# Substitutions in a minibinder against a putative acetyltransferase

The target is a putative acetyltransferase from Gammaproteobacteria.

Target sequence: MSPIREAVKSDLNGIVETSRSLGYPMREITDVENDLAELIRSERDRLWVFTVDAAVVGWLHAYVSIRAASTAFVEICGLAVHPEHQRQGIGSALASHASDWSAEKGLKLRVRCSSVREDTHELYRKQGFSTVKTQLVFDKNL

Starting binder sequence: SKEAELEVAMAVLRAYMENLARLMRRAAETKDPKRKEYLLEAIKEAQETIARFLKEVEEKLKQ

Structure prediction before any mutation:
């Protein structure tokens, strides 16, 4: 039985606890619950969890990015492993699972990484990713 | 604990093996030569990842 599976609604608390390892801001739990339900229903998103003894200790979120003018690709937009379980291969296993999903679709796999997450950069390089460009991100807070 | 660490290692190994098995099934099923070539390369990469992981586990067991 694989420890990697698609997330279900009852994974909410495990996903939230694991996410704290990345410094994600605290959010209202009802907002997180609603977003999780949307991700689970989405045909273009996949949210996978890694479990040990039924406890969620890691997750990865990927989606199919459909573009108006260029070839679609799968994008990893979030990866978290609980601090107590880091550096044991869980992140690499989740990334490999996403690569498998991308290969199934015949799409290239892309990830965007914060410059402050050096451990995440090392993980992706070991998985065969290479840097292709740098971009500025602009927010408009309203 | 040492037992908890081994349990995680076995779980990670199961995940890698399931990924490899899925890649192999898709490579056997696909008829597109470019997709098959890509999947065969992914299979080689998955095998190397498993080998590296098993070596890491062996090193930890020696400690």
């Amino acid at each position: 039985m694989s420890p990697i599976r698609e997330a279900v609604k009852s994974d909410l608390n495990g996903i939230v606890e694991t996410s704290r390892s990345l410094g994600y801001p605290m959010r209202e739990i009802t907002d997180v619950e609603n977003d999780l339900a949307e991700l689970i229903r989405s045909e273009r998103d996949r949210l996978w969890v890694f479990t040990v003894d039924a406890a969620v200790v890691g997750w990865l979120h990927a989606y199919v990015s459909i573009r108006a003018a260029s070839t679609a690709f799968v994008e990893i937009c979030g990866l978290a492993v609980h601090p107590e379980h880091q550096r044991q291969g869980i992140g690499s296993a989740l990334a490999s699972h996403a690569s498998d999903w991308s290969a199934e679709k015949g799409l290239k796999l892309r990830v965007r990484c914060s410059s402050v997450r050096e451990d995440t950069h090392e993980l992706y390089r070991k998985q065969g990713f290479s840097t292709v460009k740098t971009q500025l991100v602009f927010d408009k807070n309203l | 604990s040492k037992e908890a660490e081994l349990e995680v290692a076995m779980a990670v190994l199961r995940a890698y093996m399931e990924n490899l098995a899925r890649l192999m099934r898709r490579a056997a099923e696909t008829k597109d030569p470019k997709r098959k070539e890509y999947l065969l390369e992914a299979i080689k990469e998955a095998q190397e990842t498993i080998a590296r992981f098993l070596k890491e586990v062996e090193e930890k067991l020696k400690q």

All structures and effects on binding described here are computed predictions rather than measurements.

## The two ends of the helix 1 contact surface

Step 1 puts tyrosine in place of binder Val8, which rests against target Val52, Gln88 and Ile90, and asparagine in place of Arg26, which forms salt bridges with target Asp100 and Glu104. The pair appears strongly unfavorable to predicted binding relative to the baseline, the best design so far and here the starting sequence. No reliable complex emerges. The ring may crowd a site suited to valine, and asparagine cannot form salt bridges.

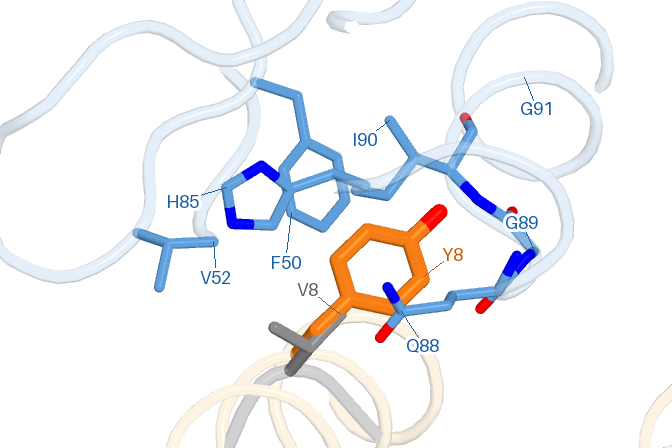
Tyrosine in place of binder Val8, overlaid on the baseline pose near target Val52, Gln88 and Ile90, with the old side chain gray, the new one orange and target residues blue. The close-ups each come from a single predicted structure, whose polar contacts are dashed; the text goes by what most predictions agree on, which may be fewer bonds.

Step 2 again has tyrosine in place of Val8, now with lysine in place of Arg22, which hydrogen bonds to target His97 and pairs with Asp100. Predicted affinity sinks far below the baseline. The binding mode is again uncertain, which casts suspicion on the shared tyrosine without clearing lysine.

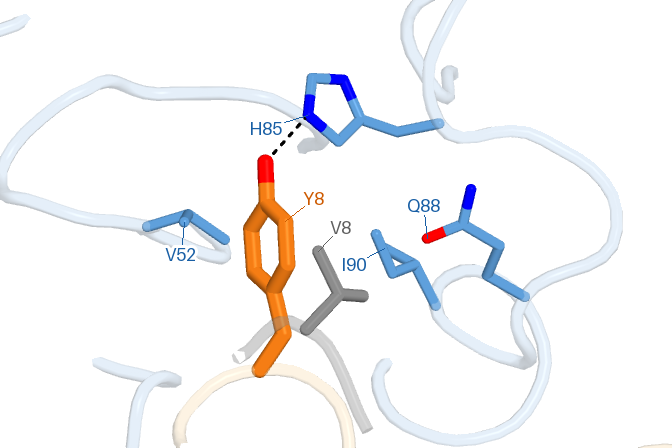
Tyrosine in place of binder Val8, with target Val52, His85, Gln88 and Ile90.

Step 3 introduces tryptophan in place of Tyr16, which lies against target Ser92 and Ala93, and tryptophan in place of Arg35, which hydrogen bonds to the backbone of target Glu104. This form is modelled to grip the target less tightly. Its placement is unresolved, though either bulky ring could be hard to accommodate against the target helix.

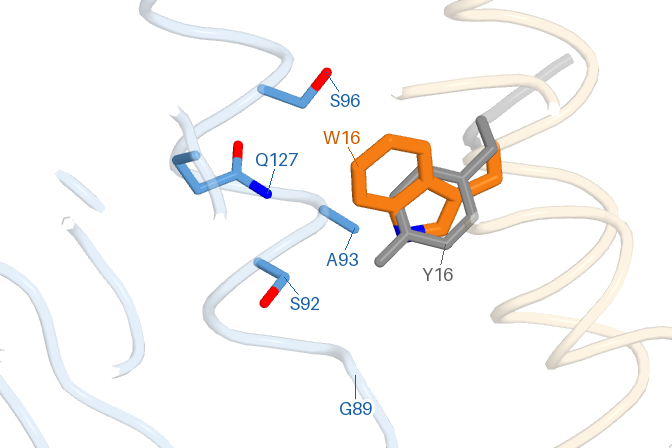
Tryptophan in place of binder Tyr16, with target Ser92, Ala93 and Ser96.

Step 4 combines lysine in place of Arg22, the partner of target His97 and Asp100, with methionine in place of Phe53, which grazes target Gln88. Computed affinity is much lower than the baseline's, and no dependable pose results. Lysine keeps the charge, so if it is responsible, arginine's reach or hydrogen bonding geometry may matter.

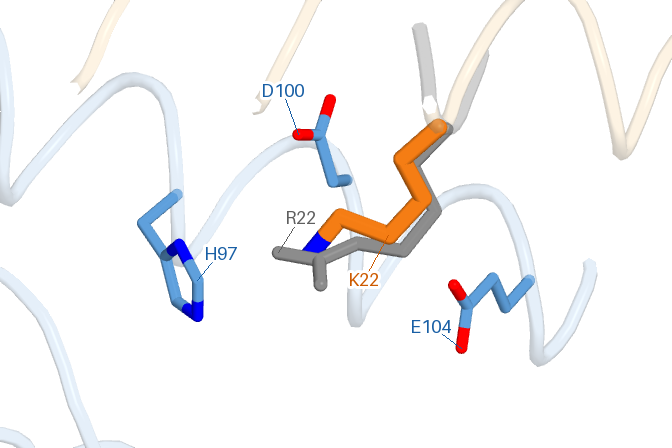
Lysine in place of binder Arg22, with target His97, Asp100 and Glu104.

Step 5 places lysine at Tyr16, beside target Ser92 and Ala93, and glutamate at Arg22, opposite target Asp100. For this binder, the combination hinders predicted binding. The complex is poorly defined, but repulsion between glutamate and Asp100 is a plausible contributor.

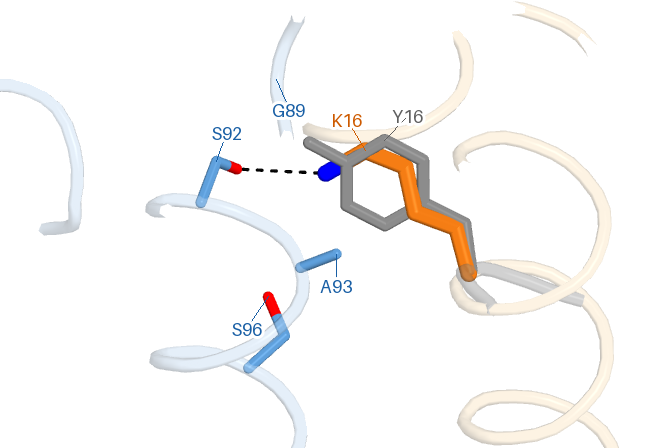
Lysine in place of binder Tyr16, with target Ser92, Ala93 and Ser96.

## Around target Pro3 and Phe50

Step 6 has leucine in place of Ala11, which touches target Pro3 and Phe50, and valine in place of Asn19, which touches target Ser96. The resulting binder is predicted to be far tighter and becomes the baseline. Leu11 keeps alanine's contacts and also reaches target Val52, while Val19 lies against target Asp100. Binder Arg14 gains contact with Pro3, and Arg22 loses its hydrogen bond to His97. Fuller coverage of the nonpolar patch is a likely benefit, although the two substitutions cannot be credited separately.

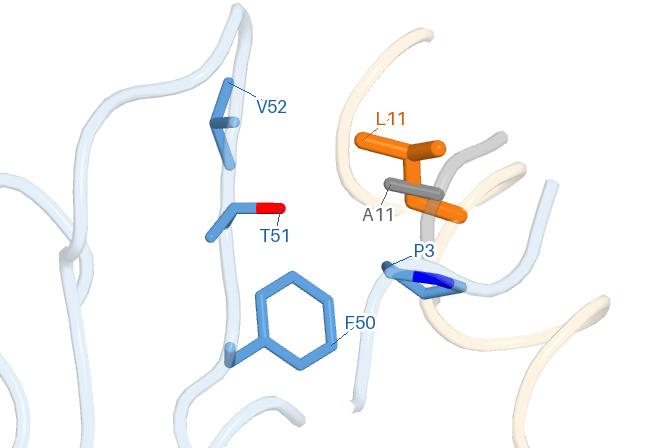
Leucine in place of binder Ala11, with target Pro3, Phe50 and Val52.

Step 7 introduces lysine in place of Arg14, glutamine in place of Ala15 and leucine in place of Phe53. Arg14 hydrogen bonds to the backbone of target Met1 and touches Pro3, Ala15 sits against target Ile4, and Phe53 skims target Gln88 and Gly89. Together they seem highly unfavorable to modelled binding. With no trustworthy pose, crowding at position 15 and loss of the arginine hydrogen bond remain conjectures.

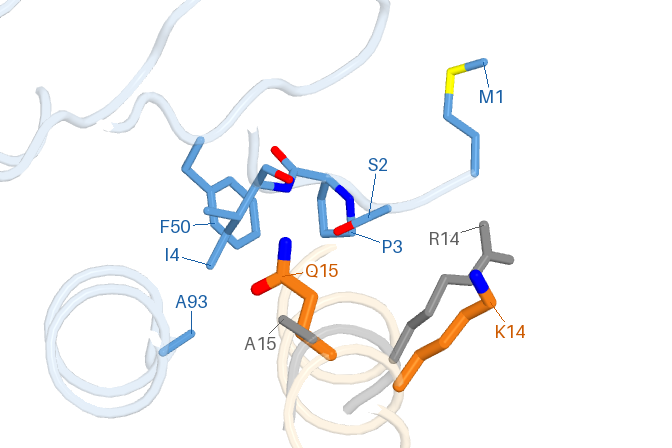
Glutamine in place of binder Ala15 and lysine in place of Arg14, overlaid on the baseline pose near target Met1, Pro3 and Ile4.

Step 8 puts threonine in place of Leu11, which covers target Pro3, Phe50 and Val52, and histidine in place of Arg22, which pairs with target Asp100. Expected affinity falls well below the baseline, and the binder's position becomes uncertain. Threonine probably covers the patch poorly, and the mostly neutral histidine is a weak replacement for a charged partner.

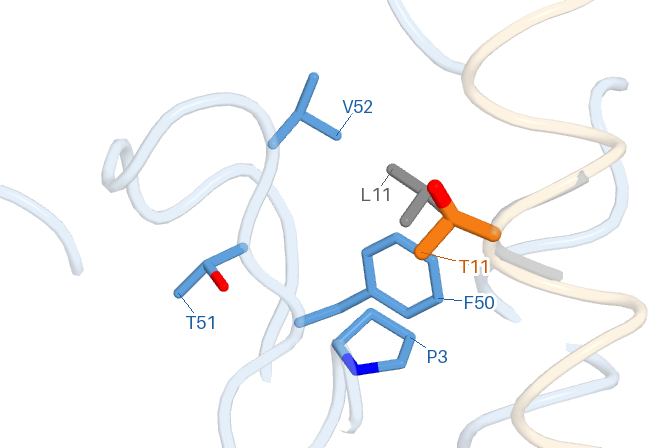
Threonine in place of binder Leu11, overlaid on the baseline pose near target Pro3, Phe50 and Val52.

Step 9 has tryptophan in place of Leu11, asparagine in place of Val12 and leucine in place of Tyr16. Leu11 and Val12 share target Phe50, Val12 also meets Gly89 and Ile90, and Tyr16 contacts target Ser92, Ala93 and Ser96. This form is predicted to hold the target far less tightly. No credible arrangement is found. Tryptophan may be oversized, and asparagine would bring a polar group into nonpolar surroundings.

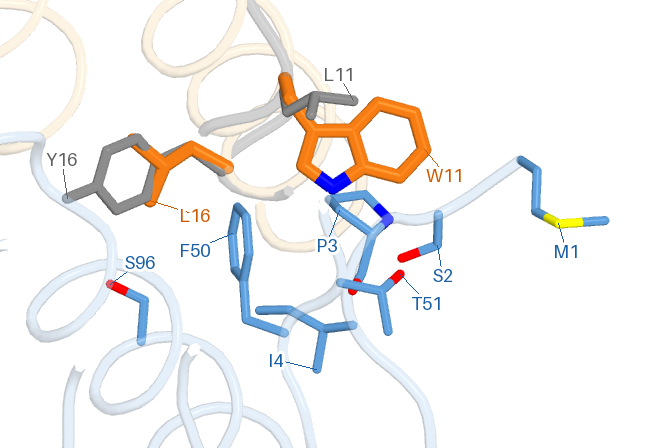
Leucine in place of binder Tyr16 and tryptophan in place of Leu11, overlaid on the baseline pose near target Pro3, Phe50 and Ser96.

Step 10 pairs asparagine in place of Leu11, on the target's Pro3, Phe50 and Val52 patch, with glutamine in place of Glu56, which has no persistent target contact. Modelled affinity is much lower than the baseline's. Asn11 still meets Pro3 and Phe50 but misses Val52, while Gln56 stays unengaged. Position 11 is thus the likelier cause, suggesting that the patch needs nonpolar character as well as size.

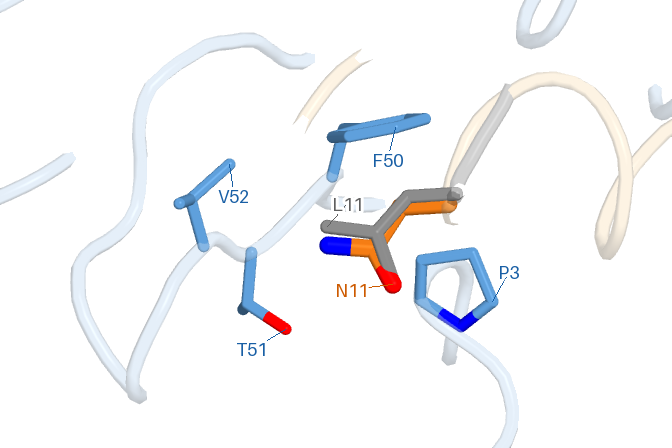
Asparagine in place of binder Leu11, with target Pro3, Phe50 and Val52.

## Along the face of helix 1

Step 11 introduces leucine in place of both Val8, which adjoins target Val52, Gln88 and Ile90, and Ala15, which adjoins target Ile4. It also has histidine in place of Arg26, the partner of target Asp100 and Glu104. The set greatly hinders computed binding and leaves the pose unsettled. Nonpolar bulk may not fit at positions 8 and 15, though removal of the arginine could also contribute.

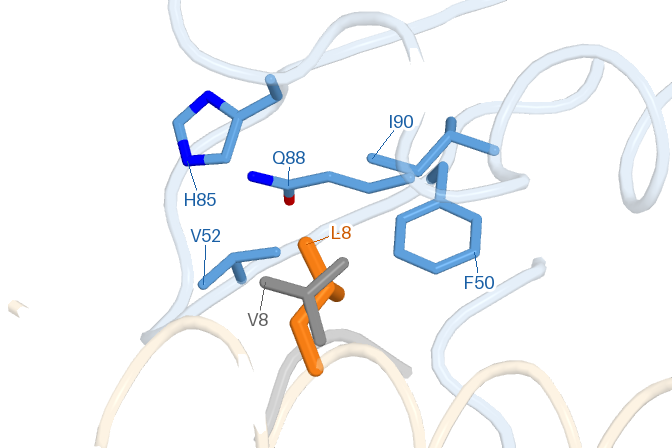
Leucine in place of binder Val8, with target Phe50, Val52, Gln88 and Ile90.

Step 12 has alanine in place of Leu11 on the nonpolar patch, histidine in place of Tyr16 beside target Ser92, Ala93 and Ser96, and phenylalanine in place of Tyr38 beside target Ala103. The binder is predicted to be looser than the baseline. Ala11 retains only target Pro3, His16 hydrogen bonds to Ser96, and Phe38 additionally touches target Gly106. Binder Arg14 loses its Met1 hydrogen bond and Pro3 contact, and Arg26 its salt bridge with Glu104. The uncovered patch may outweigh the new contacts.

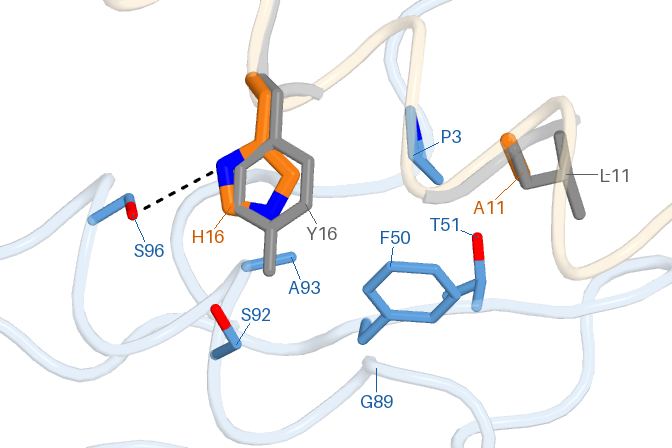
Histidine in place of binder Tyr16 and alanine in place of Leu11, with target Pro3, Phe50, Ser92 and Ser96.

Step 13 puts threonine in place of Glu5, which only brushes target Gln88, and aspartate in place of Ala15, next to target Ile4. These substitutions appear severely unfavorable to predicted binding. The complex cannot be placed reliably, but burying a charge beside isoleucine seems the more probable penalty.

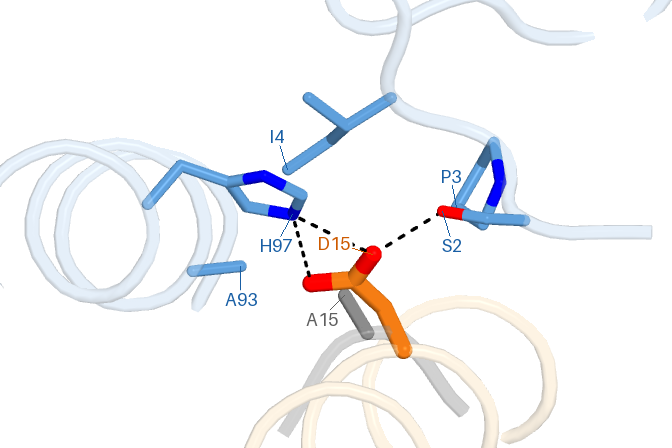
Aspartate in place of binder Ala15, with target Pro3, Ile4 and Ala93.

Step 14 combines tyrosine in place of Val8, beside target Val52, Gln88 and Ile90, with aspartate in place of Arg52, which hydrogen bonds to the backbone of target Lys126. Computed affinity drops far below the baseline, without a well-defined pose. Tyr8 has now fared badly with differing partners, consistent with limited room at this site.

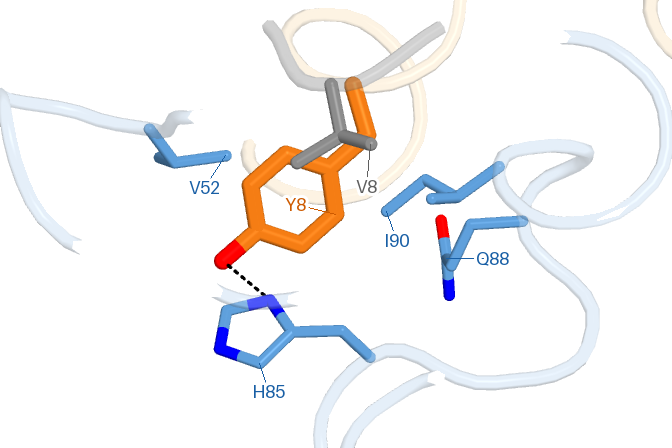
Tyrosine in place of binder Val8, with target Val52, His85, Gln88 and Ile90.

Step 15 introduces phenylalanine in place of Arg14, histidine in place of Ala15 and glutamine in place of Arg26. The old residues engage target Met1 and Pro3, Ile4, and Asp100 and Glu104, respectively. This form is expected to grip much less tightly. Phe14 touches target Met1 and Ser2 without the hydrogen bond, and Gln26 makes no lasting contact. His15 adds contact with target Ala93 and His97 and hydrogen bonds to Ser96 and the Ala93 backbone. Binder Tyr16 leaves Ser92 and also bonds to that backbone. These additions apparently fail to offset the lost arginine interactions, or themselves strain the fit.

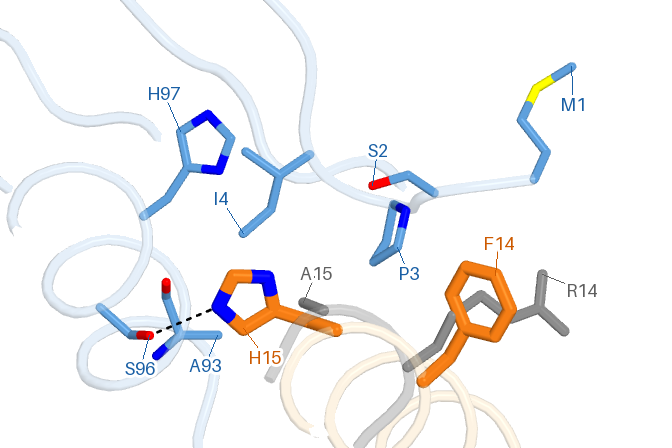
Histidine in place of binder Ala15 and phenylalanine in place of Arg14, with target Met1, Ile4, Ala93, Ser96 and His97.

Step 16 has leucine in place of Glu18, which hydrogen bonds to target Ser2, and histidine in place of Arg26, which bridges target Asp100 and Glu104. Predicted affinity is lower than the baseline's. Leu18 still touches Ser2 but cannot hydrogen bond through its side chain, and His26 only skims Glu104. Either loss of polar pairing could account for the decline.

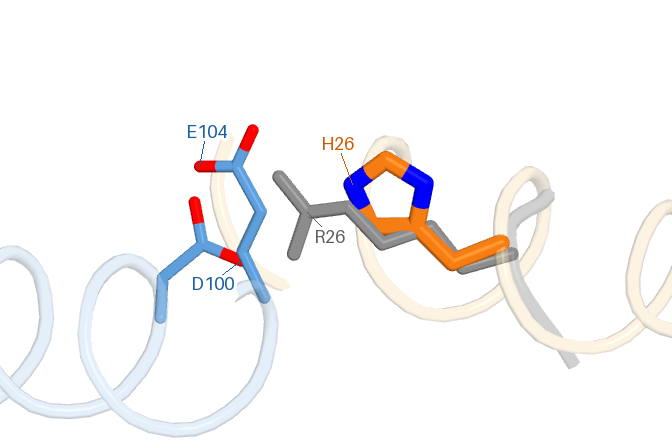
Histidine in place of binder Arg26, with target Asp100 and Glu104.

## Helix 2 and the interface margins

Step 17 introduces lysine in place of Pro33, phenylalanine in place of Tyr38 and aspartate in place of Arg52. Pro33 has no regular target contact, Tyr38 rests on target Ala103, and Arg52 bonds to the backbone of target Lys126. The combination is roughly neutral for modelled binding and is not carried forward. Phe38 keeps the Ala103 contact, while Lys33 and Asp52 are unengaged. The tyrosine hydroxyl and the Arg52 hydrogen bond therefore seem dispensable, which further implicates Tyr8 in step 14.

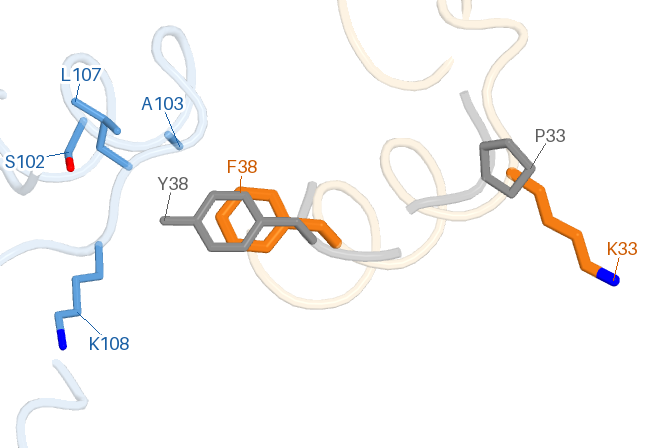
Phenylalanine in place of binder Tyr38 and lysine in place of Pro33, with target Ser102, Ala103 and Leu107.

Step 18 puts lysine in place of Glu7 and tyrosine in place of Arg35, neither of which consistently contacts the target in the baseline. The binder is computed to be tighter and becomes the new baseline. Lys7 forms a salt bridge with target Asp53, and Tyr35 hydrogen bonds to the backbone of target Ala103. Binder Val19 gains contact with Ser96, while Arg26 loses its salt bridge with Glu104. Both substitutions plausibly recruit unused polar partners, in unknown proportions.

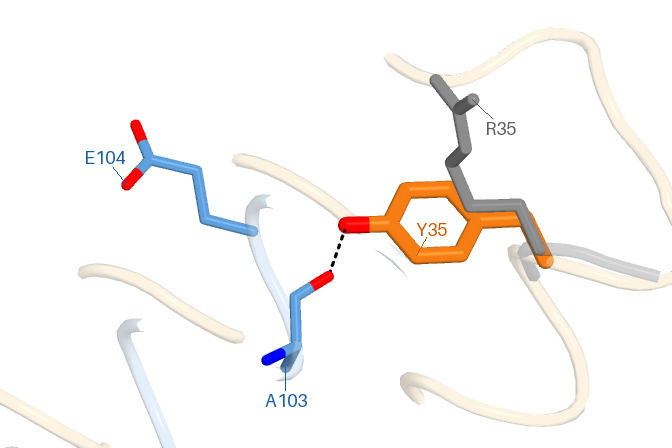
Tyrosine in place of binder Arg35, with target Ala103 and Glu104.

Step 19 has histidine in place of Tyr16, glutamine in place of Ala42 and isoleucine in place of Thr49. Tyr16 contacts target Ser92, Ala93 and Ser96, Ala42 has no stable partner, and Thr49 grazes target Gln127. The set seems favorable to predicted binding and is retained. His16 hydrogen bonds to both serines, Gln42 lightly touches target Ser99 and Ala103, and Ile49 settles against Gln127. Binder Arg52 also gains contact with Lys126. Histidine may suit the serines, with its benefit masked by Ala11 in step 12, but no variant isolates it.

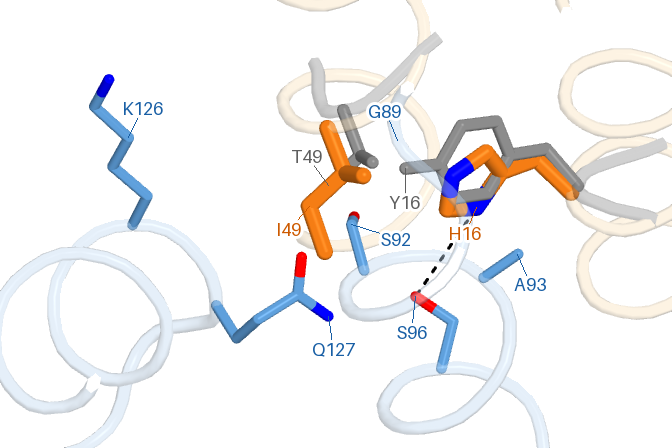
Histidine in place of binder Tyr16 and isoleucine in place of Thr49, with target Ser92, Ser96 and Gln127.

## The assembled interface

The best design overall comes from step 19 and carries Lys7, Leu11, His16, Val19, Tyr35, Gln42 and Ile49. Its interface is confidently modelled, and its predicted binding is far better than that of the starting binder.

Final binder sequence: SKEAELKVAMLVLRAHMEVLARLMRRAAETKDPKYKEYLLEQIKEAQEIIARFLKEVEEKLKQ

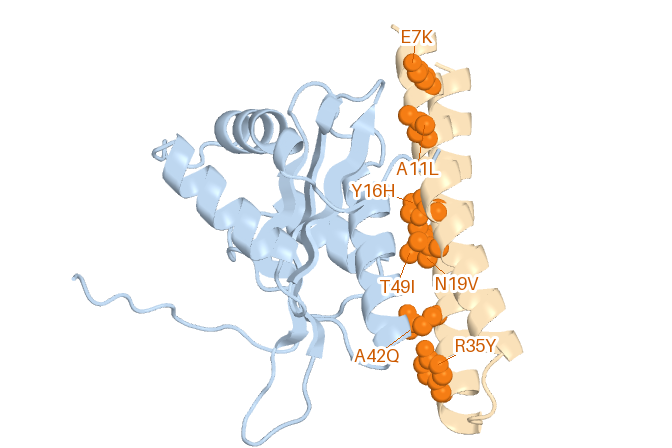
The final complex, with the target pale blue, the binder pale orange and side chains that differ from the start shown as orange spheres.

The predictions favor a closely fitted nonpolar center on binder helix 1, with Val8, Leu11 and Val12 covering target Pro3, Phe50, Val52 and Ile90, and a small Ala15 against target Ile4. Every variant with a larger residue at 8 or 15, or with a smaller, polar or much bulkier residue replacing Leu11, fares worse. Because substitutions always come in groups, these preferences are inferences.

Around this center, the predictions favor complementary polar groups. Binder Arg22 and Arg26 face the acidic Asp100 and Glu104, Lys7 pairs with target Asp53, and Arg14 and Glu18 hydrogen bond to target Met1 and Ser2. His16 engages target Ser92 and Ser96, with Val19 alongside. On helix 2, Tyr35 bonds to the target backbone at Ala103 and Glu104, an aromatic ring at 38 covers Ala103, and Ile49 meets target Gln127, while positions 33 and 52 appear more tolerant. The computed results argue against crowding the center, burying polar groups in it, or replacing the arginines that face the acidic patch, even with lysine at position 22.